Substitutions in a minibinder against a secreted Bacteroidota protein

The target is a secreted protein from Bacteroidota, possibly a single domain of it.

Target sequence: MKKILLVCSLLCSILIFGQEKSGAKQFWENLQKQCGKSFEGEVKEGAANDTFRDKKLIMHIRNCDENTIRIPFFVGEDKSRTWVLSYKNDRIQLKHDHRHEDGSEDKVTQYGGTTSNSGSSTLQFFPADQQTCDLIPNAAANVWWITLDETSFTYNLRRIGSDRLFTVKFDITKTVPTPSAPWGWKD

Starting binder sequence: DDDEEDEVETFIYILERIIRYTSDPKAKAELARLVQKAKKLLNKFKALKKAPKKNRRQIRRVRREMRRLKRIARRAIDRYIDIIIF

Predicted structure:
């Protein structure tokens, strides 16, 4: 009887506390549930350029811990790109890790931004941060955003003041074979 | 004061990134020529700054060339920026 009451009390505390999650926390946990999976994408909005046209687009939610999710984004045989998402203080940061084929870091790397609010369970916005403005002046007005629902993950970008929208949509209801590791990956 | 030097160096890194990722051979060749011009101009500027009083007129001319080159680079980068911000 005493052991059952203690266990019930601890479980109730955990359940009550867990039910009051922010949009950012819900988004984070929903993304973590997809860890290990690879999905094929397609360009939904924007003009396809030569880089993405006729290329197989794959995302792999390859590494997940409590506060970091690392998502290689493969463009055909180009394995240079990893989206690095970090969770801290009810905010999510998106950074872009870029590697050369030999695994060394690109000089144009680690750009992105941090959300300015908790967002929602399905949508997070990342305006370009100061480090990004210094690194890539043309991206100063850029906003990235990610949507996640039960059927899709979208990666989006647009420079404010431009009508150029780019969207890649991934169907998360169907997994695909995982490509080999991105360049410079350390397990 | 030497913000133009830093900005030209930044544009070189970005242009080189675009060259690596674009599959358009005309764009590659055009941007490669722009990078080569930028590197030569930057090296000339750094050399002239070693004797700034002696080279005052040449420094002013090179700064004007660097400003023109930055405008060209900014427009070129704007056309291809989606390649480099993924």
């Amino acid at each position: 009887m005493k052991k059952i009451l203690l266990v019930c009390s601890l479980l109730c505390s955990i359940l009550i506390f867990g039910q009051e999650k922010s949009g950012a926390k819900q988004f984070w946990e929903n993304l973590q549930k997809q860890c290990g999976k690879s999905f094929e994408g397609e360009v939904k909005e924007g003009a396809a350029n030569d880089t993405f046209r006729d290329k197989k687009l794959i995302m792999h939610i390859r590494n997940c811990d409590e506060n970091t999710i690392r998502i290689p984004f493969f463009v055909g045989e180009d394995k240079s790109r990893t989206w690095v998402l970090s969770y801290k203080n009810d905010r999510i940061q998106l950074k872009h890790d870029h590697r050369h084929e030999d695994g060394s870091e690109d000089k144009v790397t680690q750009y992105g931004g941090t959300t300015s609010n908790s967002g929602s369970s399905t949508l997070q916005f990342f305006p370009a941060d100061q480090q990004t403005c210094d690194l890539i002046p043309n991206a100063a007005a850029n906003v990235w955003w990610i949507t996640l629902d039960e059927t899709s993950f979208t990666y989006n970008l647009r420079r404010i003041g431009s009508d150029r929208l780019f969207t890649v949509k991934f169907d998360i209801t169907k997994t695909v074979p995982t490509p080999s590791a991105p360049w410079g990956w350390k397990d | 004061d030497d913000d133009e030097e830093d900005e030209v160096e930044t544009f070189i890194y970005i242009l080189e990134r675009i060259i690596r990722y674009t599959s358009d051979p005309k764009a590659k060749a055009e941007l490669a020529r722009l990078v080569q011009k930028a590197k030569k101009l930057l090296n000339k500027f750094k050399a002239l700054k070693k004797a700034p009083k002696k080279n005052r007129r040449q420094i002013r001319r090179v700064r004007r060339e660097m400003r023109r080159l930055k405008r060209i680079a900014r427009r070129a980068i704007d056309r291809y920026i989606d390649i480099i911000i993924f």

All structures and outcomes described here are model predictions, and none is an experimental measurement.

Design 1. p.Arg17Pro, in helix 1, gives a poorer predicted binder than the starting sequence, which remains the template, the best design so far. Arg17 forms a salt bridge with target Asp106, hydrogen-bonds to His98 and the Val108 backbone, and packs against all three. Proline keeps only the Val108 packing. It also lacks the amide hydrogen that a helix needs, so backbone strain may add to the cost.

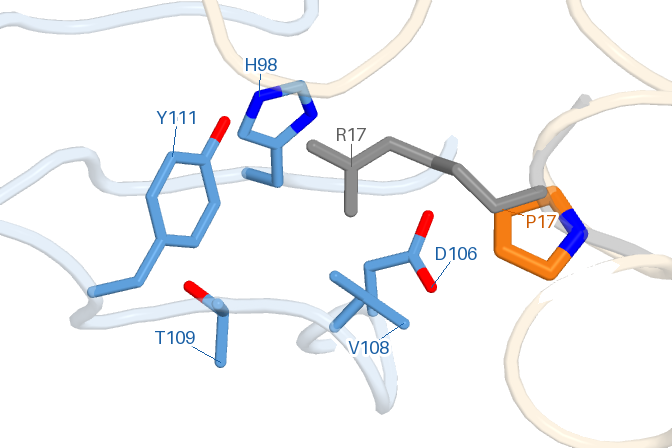
p.Arg17Pro near target His98, Asp106 and Val108, with the old side chain gray, the new one orange and target residues blue. Here and below, any dashes link polar atoms that lie close in one sampled model; the text goes by what most predictions agree on, which may be fewer bonds.

Design 2. The predicted effect of p.Ile83Gln, in helix 3, is negative. Ile83 only grazes target Thr51 and Arg81, whereas Gln83 makes a backbone hydrogen bond to Asn49. The binder shifts on the target, and its Ile14, Arg20 and Ile84 lose contacts with target Ile136, Asp106 and Tyr111, respectively. These losses probably outweigh the new packing by binder Asp82 and Ile85.

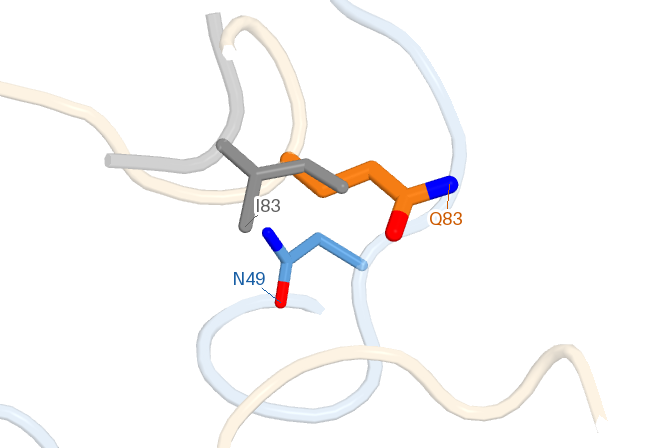
p.Ile83Gln beside target Asn49, with the old binder laid onto the new pose.

Design 3. p.Ile77Asn, also in helix 3, is inferior by the score. Both side chains pack against target Asn138, and the only loss is a hydrogen bond elsewhere, from binder Tyr21 to target Ser80. The local contacts explain little, though asparagine's smaller nonpolar surface and low helix propensity may matter.

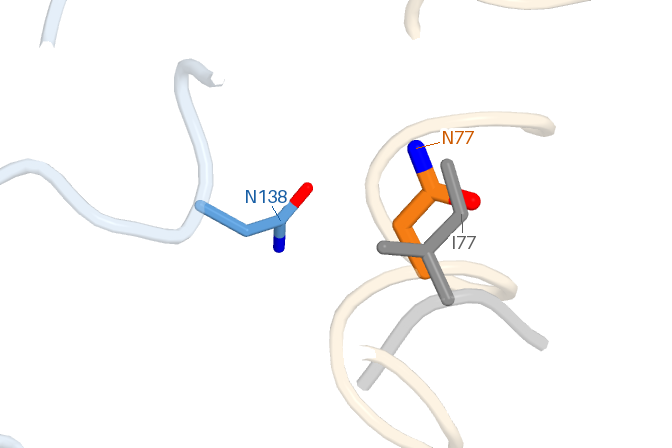
p.Ile77Asn beside target Asn138.

Design 4. p.Phe86Thr, at the binder's C-terminus, is expected to enhance affinity. Phe86 packs against target Phe52, Tyr155, Leu157 and Phe166, and its backbone bonds to His98 and Tyr111. Thr86 keeps the aromatic neighbors, leaves Leu157, and hydrogen-bonds instead to Arg81 and, through its backbone, Trp83. Nearby, binder Ile84 gains packing on target Ile136, and binder Ile85 on Asn142. A smaller residue may let the tail settle more comfortably into this pocket. This design becomes the template.

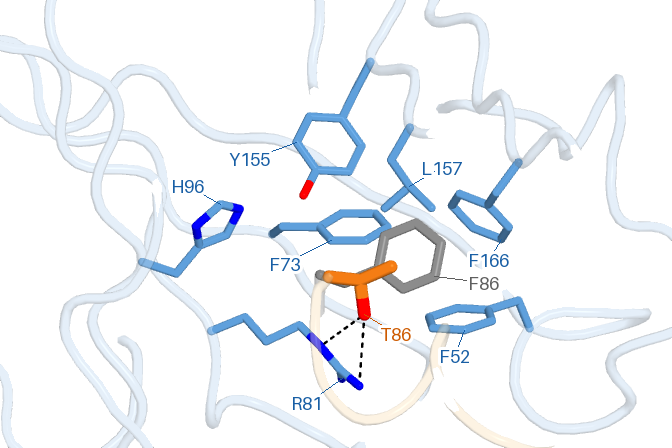
p.Phe86Thr among target Phe52, Arg81, Tyr155, Leu157 and Phe166.

Design 5. p.Thr10Ala, in helix 1, is predicted to be harmless, with no gain to justify keeping it. Thr10 brushes target Leu135 and Pro137, and alanine makes no stable contact. Such a peripheral side chain appears to contribute little.

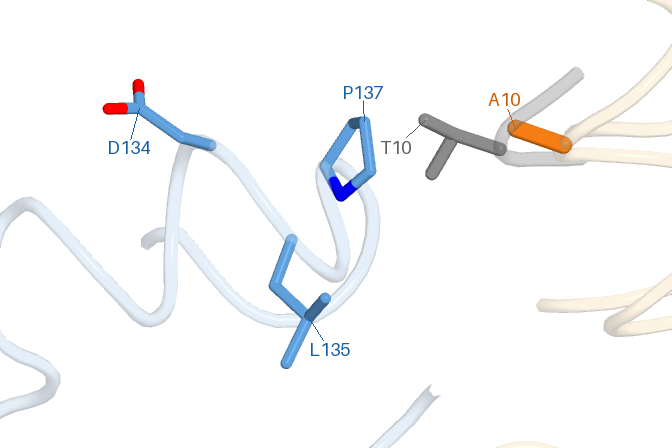
p.Thr10Ala near target Leu135 and Pro137.

Design 6. With p.Ile81Asp in helix 3, the binder is far inferior by the score. Ile81 packs against target Arg159, and aspartate replaces that packing with a salt bridge. Meanwhile, binder Asp78 loses its salt bridge to target Arg164, and helix 1 loses packing on target Ile136 and Asp78. The charge pair evidently fails to compensate, perhaps because this site needs nonpolar cover and already has acidic binder neighbors.

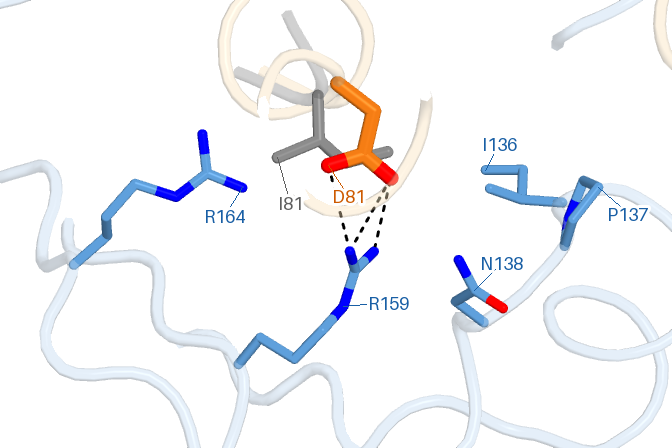
p.Ile81Asp near target Ile136, Asn138, Arg159 and Arg164.

Design 7. The predicted effect of p.Arg79Lys, in helix 3, is neutral. Arg79 is in marginal contact with target Arg164. Lys79 bonds to it through the backbone, while binder Asp78 loses its salt bridge to the same arginine. The changes may offset each other, and the template stays.

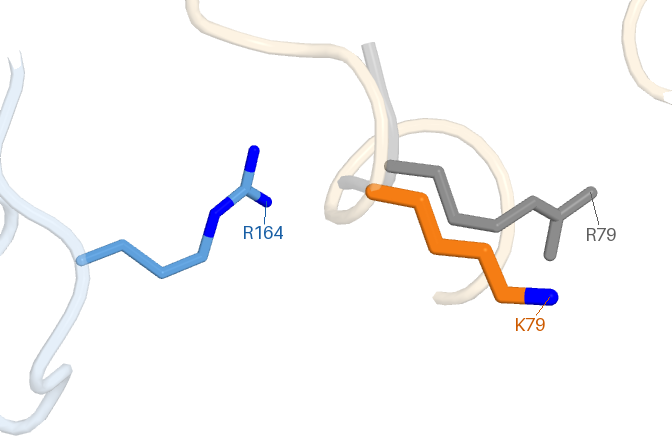
p.Arg79Lys beside target Arg164.

Design 8. p.Thr86Ala leaves the terminal variant level with the template by the score, and is not adopted. Alanine still packs against target Phe52 and Phe166, but gives up Tyr155 and the hydrogen bonds to Arg81 and Trp83. Those bonds therefore look dispensable, suggesting that threonine's advantage over phenylalanine lies mainly in its size.

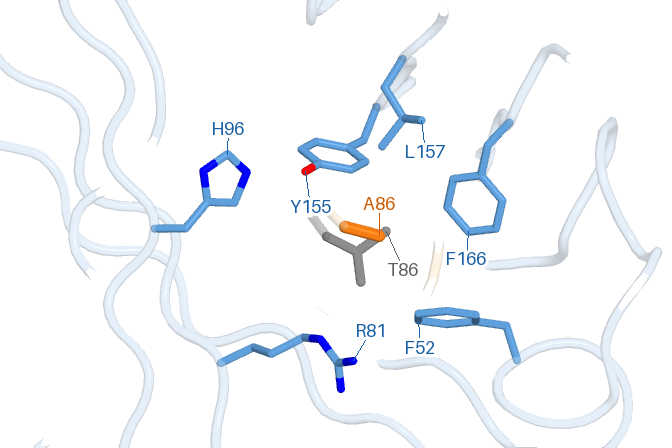
p.Thr86Ala among target Phe52, Arg81, Tyr155 and Phe166.

Design 9. p.Arg17Val, in helix 1, is expected to leave affinity about the same, so arginine stays. Valine retains only the packing on target Val108, losing the His98 contacts and the Asp106 salt bridge. Proline had the same reduced contacts and fared worse, although on an earlier template. The comparison points to proline's effect on the helix, and suggests that arginine's charge is not essential.

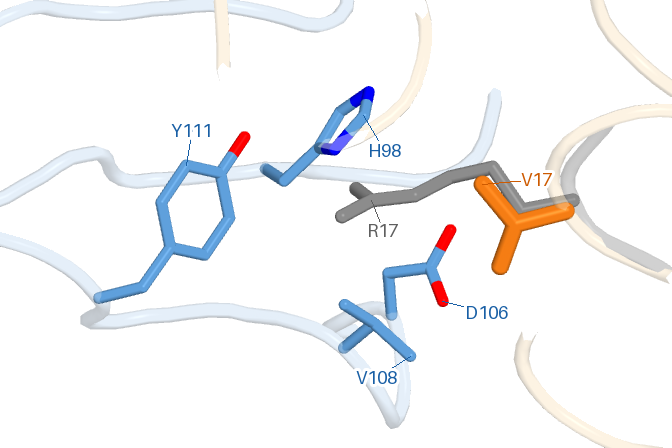
p.Arg17Val near target His98, Asp106 and Val108.

Design 10. p.Ile81Glu, in helix 3, is predicted to be harmful. Like aspartate, glutamate trades packing on target Arg159 for a salt bridge. Binder Arg74 and Ile77 lose contact with target Asn138, and binder Ile85 with Asn142. The penalty is smaller than for aspartate, possibly because glutamate is longer and better suited to a helix.

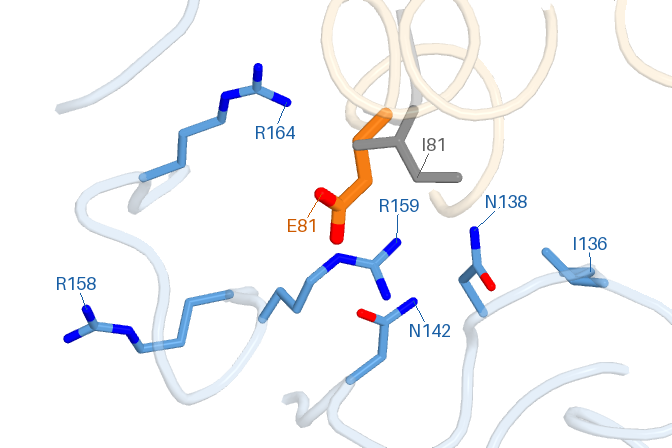
p.Ile81Glu near target Asn138, Asn142 and Arg159.

Design 11. p.Ile81Leu makes neither a better nor a poorer predicted binder. Leucine preserves isoleucine's packing on target Arg159 and also touches Asn138. Taken with the acidic variants, this suggests that nonpolar character matters more here than exact branching. The template keeps isoleucine.

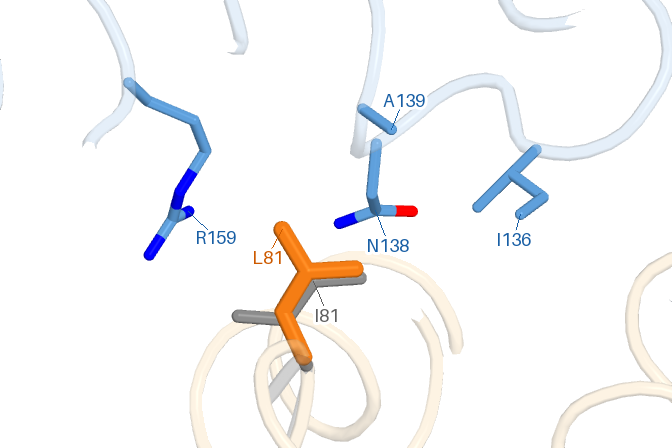
p.Ile81Leu beside target Asn138 and Arg159.

Design 12. For p.Ile83Val, near the end of helix 3, the predicted effect is negligible. In the current template, Ile83 packs against target Thr51 and makes a backbone hydrogen bond to Arg81. Valine keeps that bond and packs against Phe52 instead. A smaller branched, nonpolar residue seems to serve equally well, unlike the earlier glutamine. The template is unchanged.

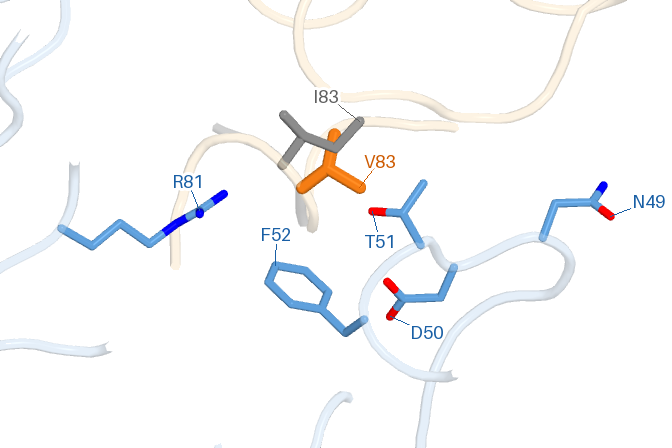
p.Ile83Val near target Thr51, Phe52 and Arg81.

Design 13. p.Tyr21Lys, in helix 1, is superior by the score. Tyr21 only packs against target Asp78 in this template. Lysine forms a salt bridge with that aspartate, a hydrogen bond to Ser80 and a backbone hydrogen bond to Thr51. A flexible cation plausibly suits this polar loop well enough to offset the nearby positive charge of target Arg81. Lys21 joins Thr86 in the template.

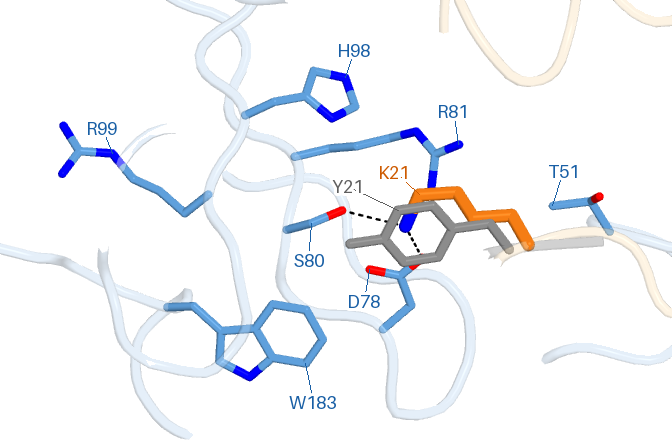
p.Tyr21Lys near target Thr51, Asp78, Ser80 and Arg81.

Design 14. p.Asp78Glu, in the binder's helix 3, is predicted to be harmless but no help, and is set aside. The aspartate forms salt bridges with target Arg159 and Arg164. Glutamate keeps the Arg159 bridge and a backbone bond to Arg164, while exchanging the Arg164 bridge for a hydrogen bond to Asn138. Either acid appears to fit this basic patch.

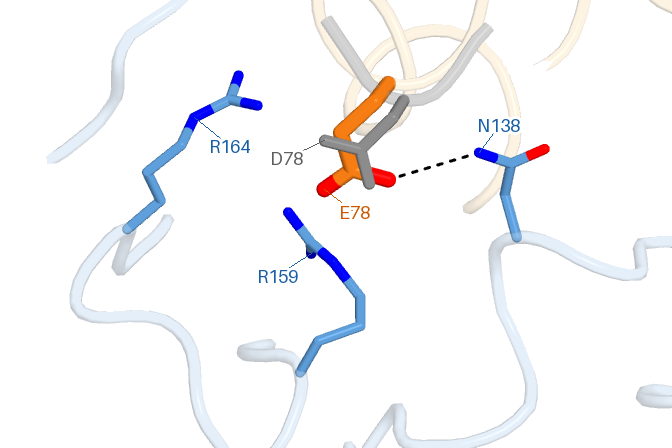
p.Asp78Glu near target Asn138, Arg159 and Arg164.

Design 15. p.Arg17His, in helix 1, ranks about equal to the template by the score and is not kept. Histidine still packs against target His98 and Val108, and a hydrogen bond replaces the Asp106 salt bridge. Arginine's hydrogen bonds to His98, Tyr111 and the Val108 backbone disappear. In apparent compensation, binder Thr10 gains contact with target Pro137, and binder Tyr13 with Val108 and the Leu135 backbone.

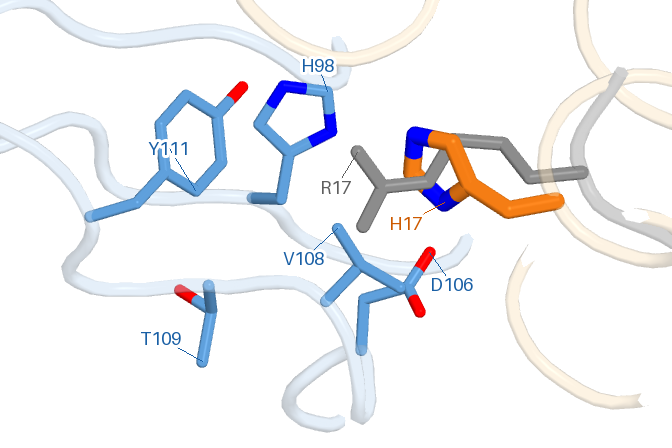
p.Arg17His near target His98, Asp106, Val108 and Tyr111.

Design 16. p.Arg17Tyr yields a better predicted binder. Tyrosine gives up the salt bridge to target Asp106 and the bonds to Tyr111 and the Val108 backbone. It does, however, hydrogen-bond to His98 and pack against His98, Asp106 and Val108. Binder Thr10 and Tyr13 gain the same contacts as with histidine, so those alone cannot explain the improvement. A larger ring that also retains the His98 bond is the likelier cause. Tyr17 enters the template.

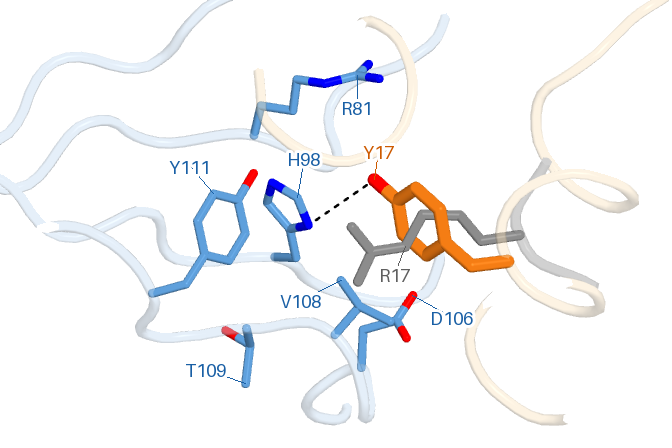
p.Arg17Tyr near target His98, Asp106 and Val108.

Design 17. p.Thr86Lys, at the C-terminus, is expected to reduce affinity. Lysine gains a salt bridge to target Asp50, packing on Leu157 and a backbone bond to Tyr111, but loses threonine's contacts with Tyr155, Arg81 and Trp83. Binder Asp78, Asp82 and Ile83 also lose contacts. Since alanine shed the same threonine contacts without penalty, lysine's length and charge in an aromatic pocket are the more probable problem.

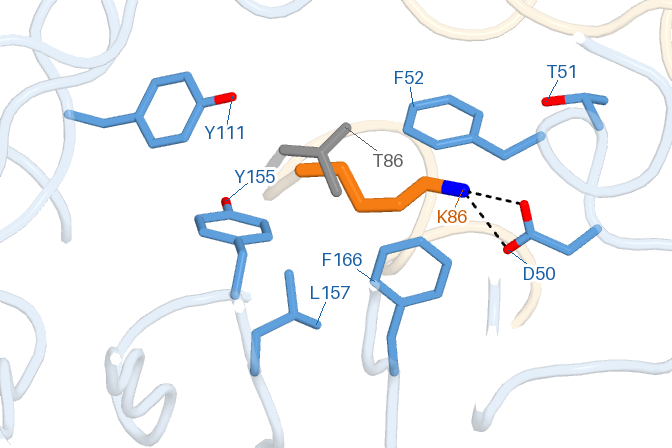
p.Thr86Lys among target Asp50, Phe52, Tyr155, Leu157 and Phe166.

The best overall is design 16, p.Arg17Tyr/p.Tyr21Lys/p.Phe86Thr. It is far superior to the starting binder by the score, and its interface is predicted with confidence.

Final binder sequence: DDDEEDEVETFIYILEYIIRKTSDPKAKAELARLVQKAKKLLNKFKALKKAPKKNRRQIRRVRREMRRLKRIARRAIDRYIDIIIT

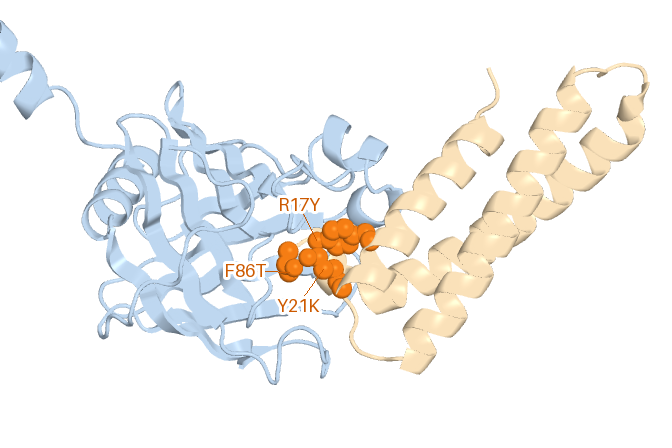
The final complex, with the target pale blue, the binder pale orange and the side chains that differ from the start as orange spheres.

The predictions favor a binder that engages this target through helix 1 and the C-terminal end of helix 3. On helix 1, position 17 does best with tyrosine, which covers target His98, Asp106 and Val108. Position 21 favors lysine facing target Asp78 and Ser80, while position 10 tolerates alanine.

On helix 3, the predictions favor isoleucine at 77 against target Asn138, and isoleucine or leucine at 81 against Arg159. Either acid serves at 78, opposite the target's arginines, and either isoleucine or valine at 83. The terminal residue does best when small and uncharged, as threonine or alanine beside target Phe52 and Phe166. Binder Tyr13, Ile14, Arg20, Ile84 and Ile85 also contribute to the modelled interface, but their preferences are untested.

The predictions disfavor proline at 17, polar amides at 77 and 83, acids at 81, and phenylalanine or lysine at 86. A new salt bridge is not enough on its own: it accompanies a gain at the polar site facing position 21, but a loss at 81 and 86, where uncharged packing appears to matter more.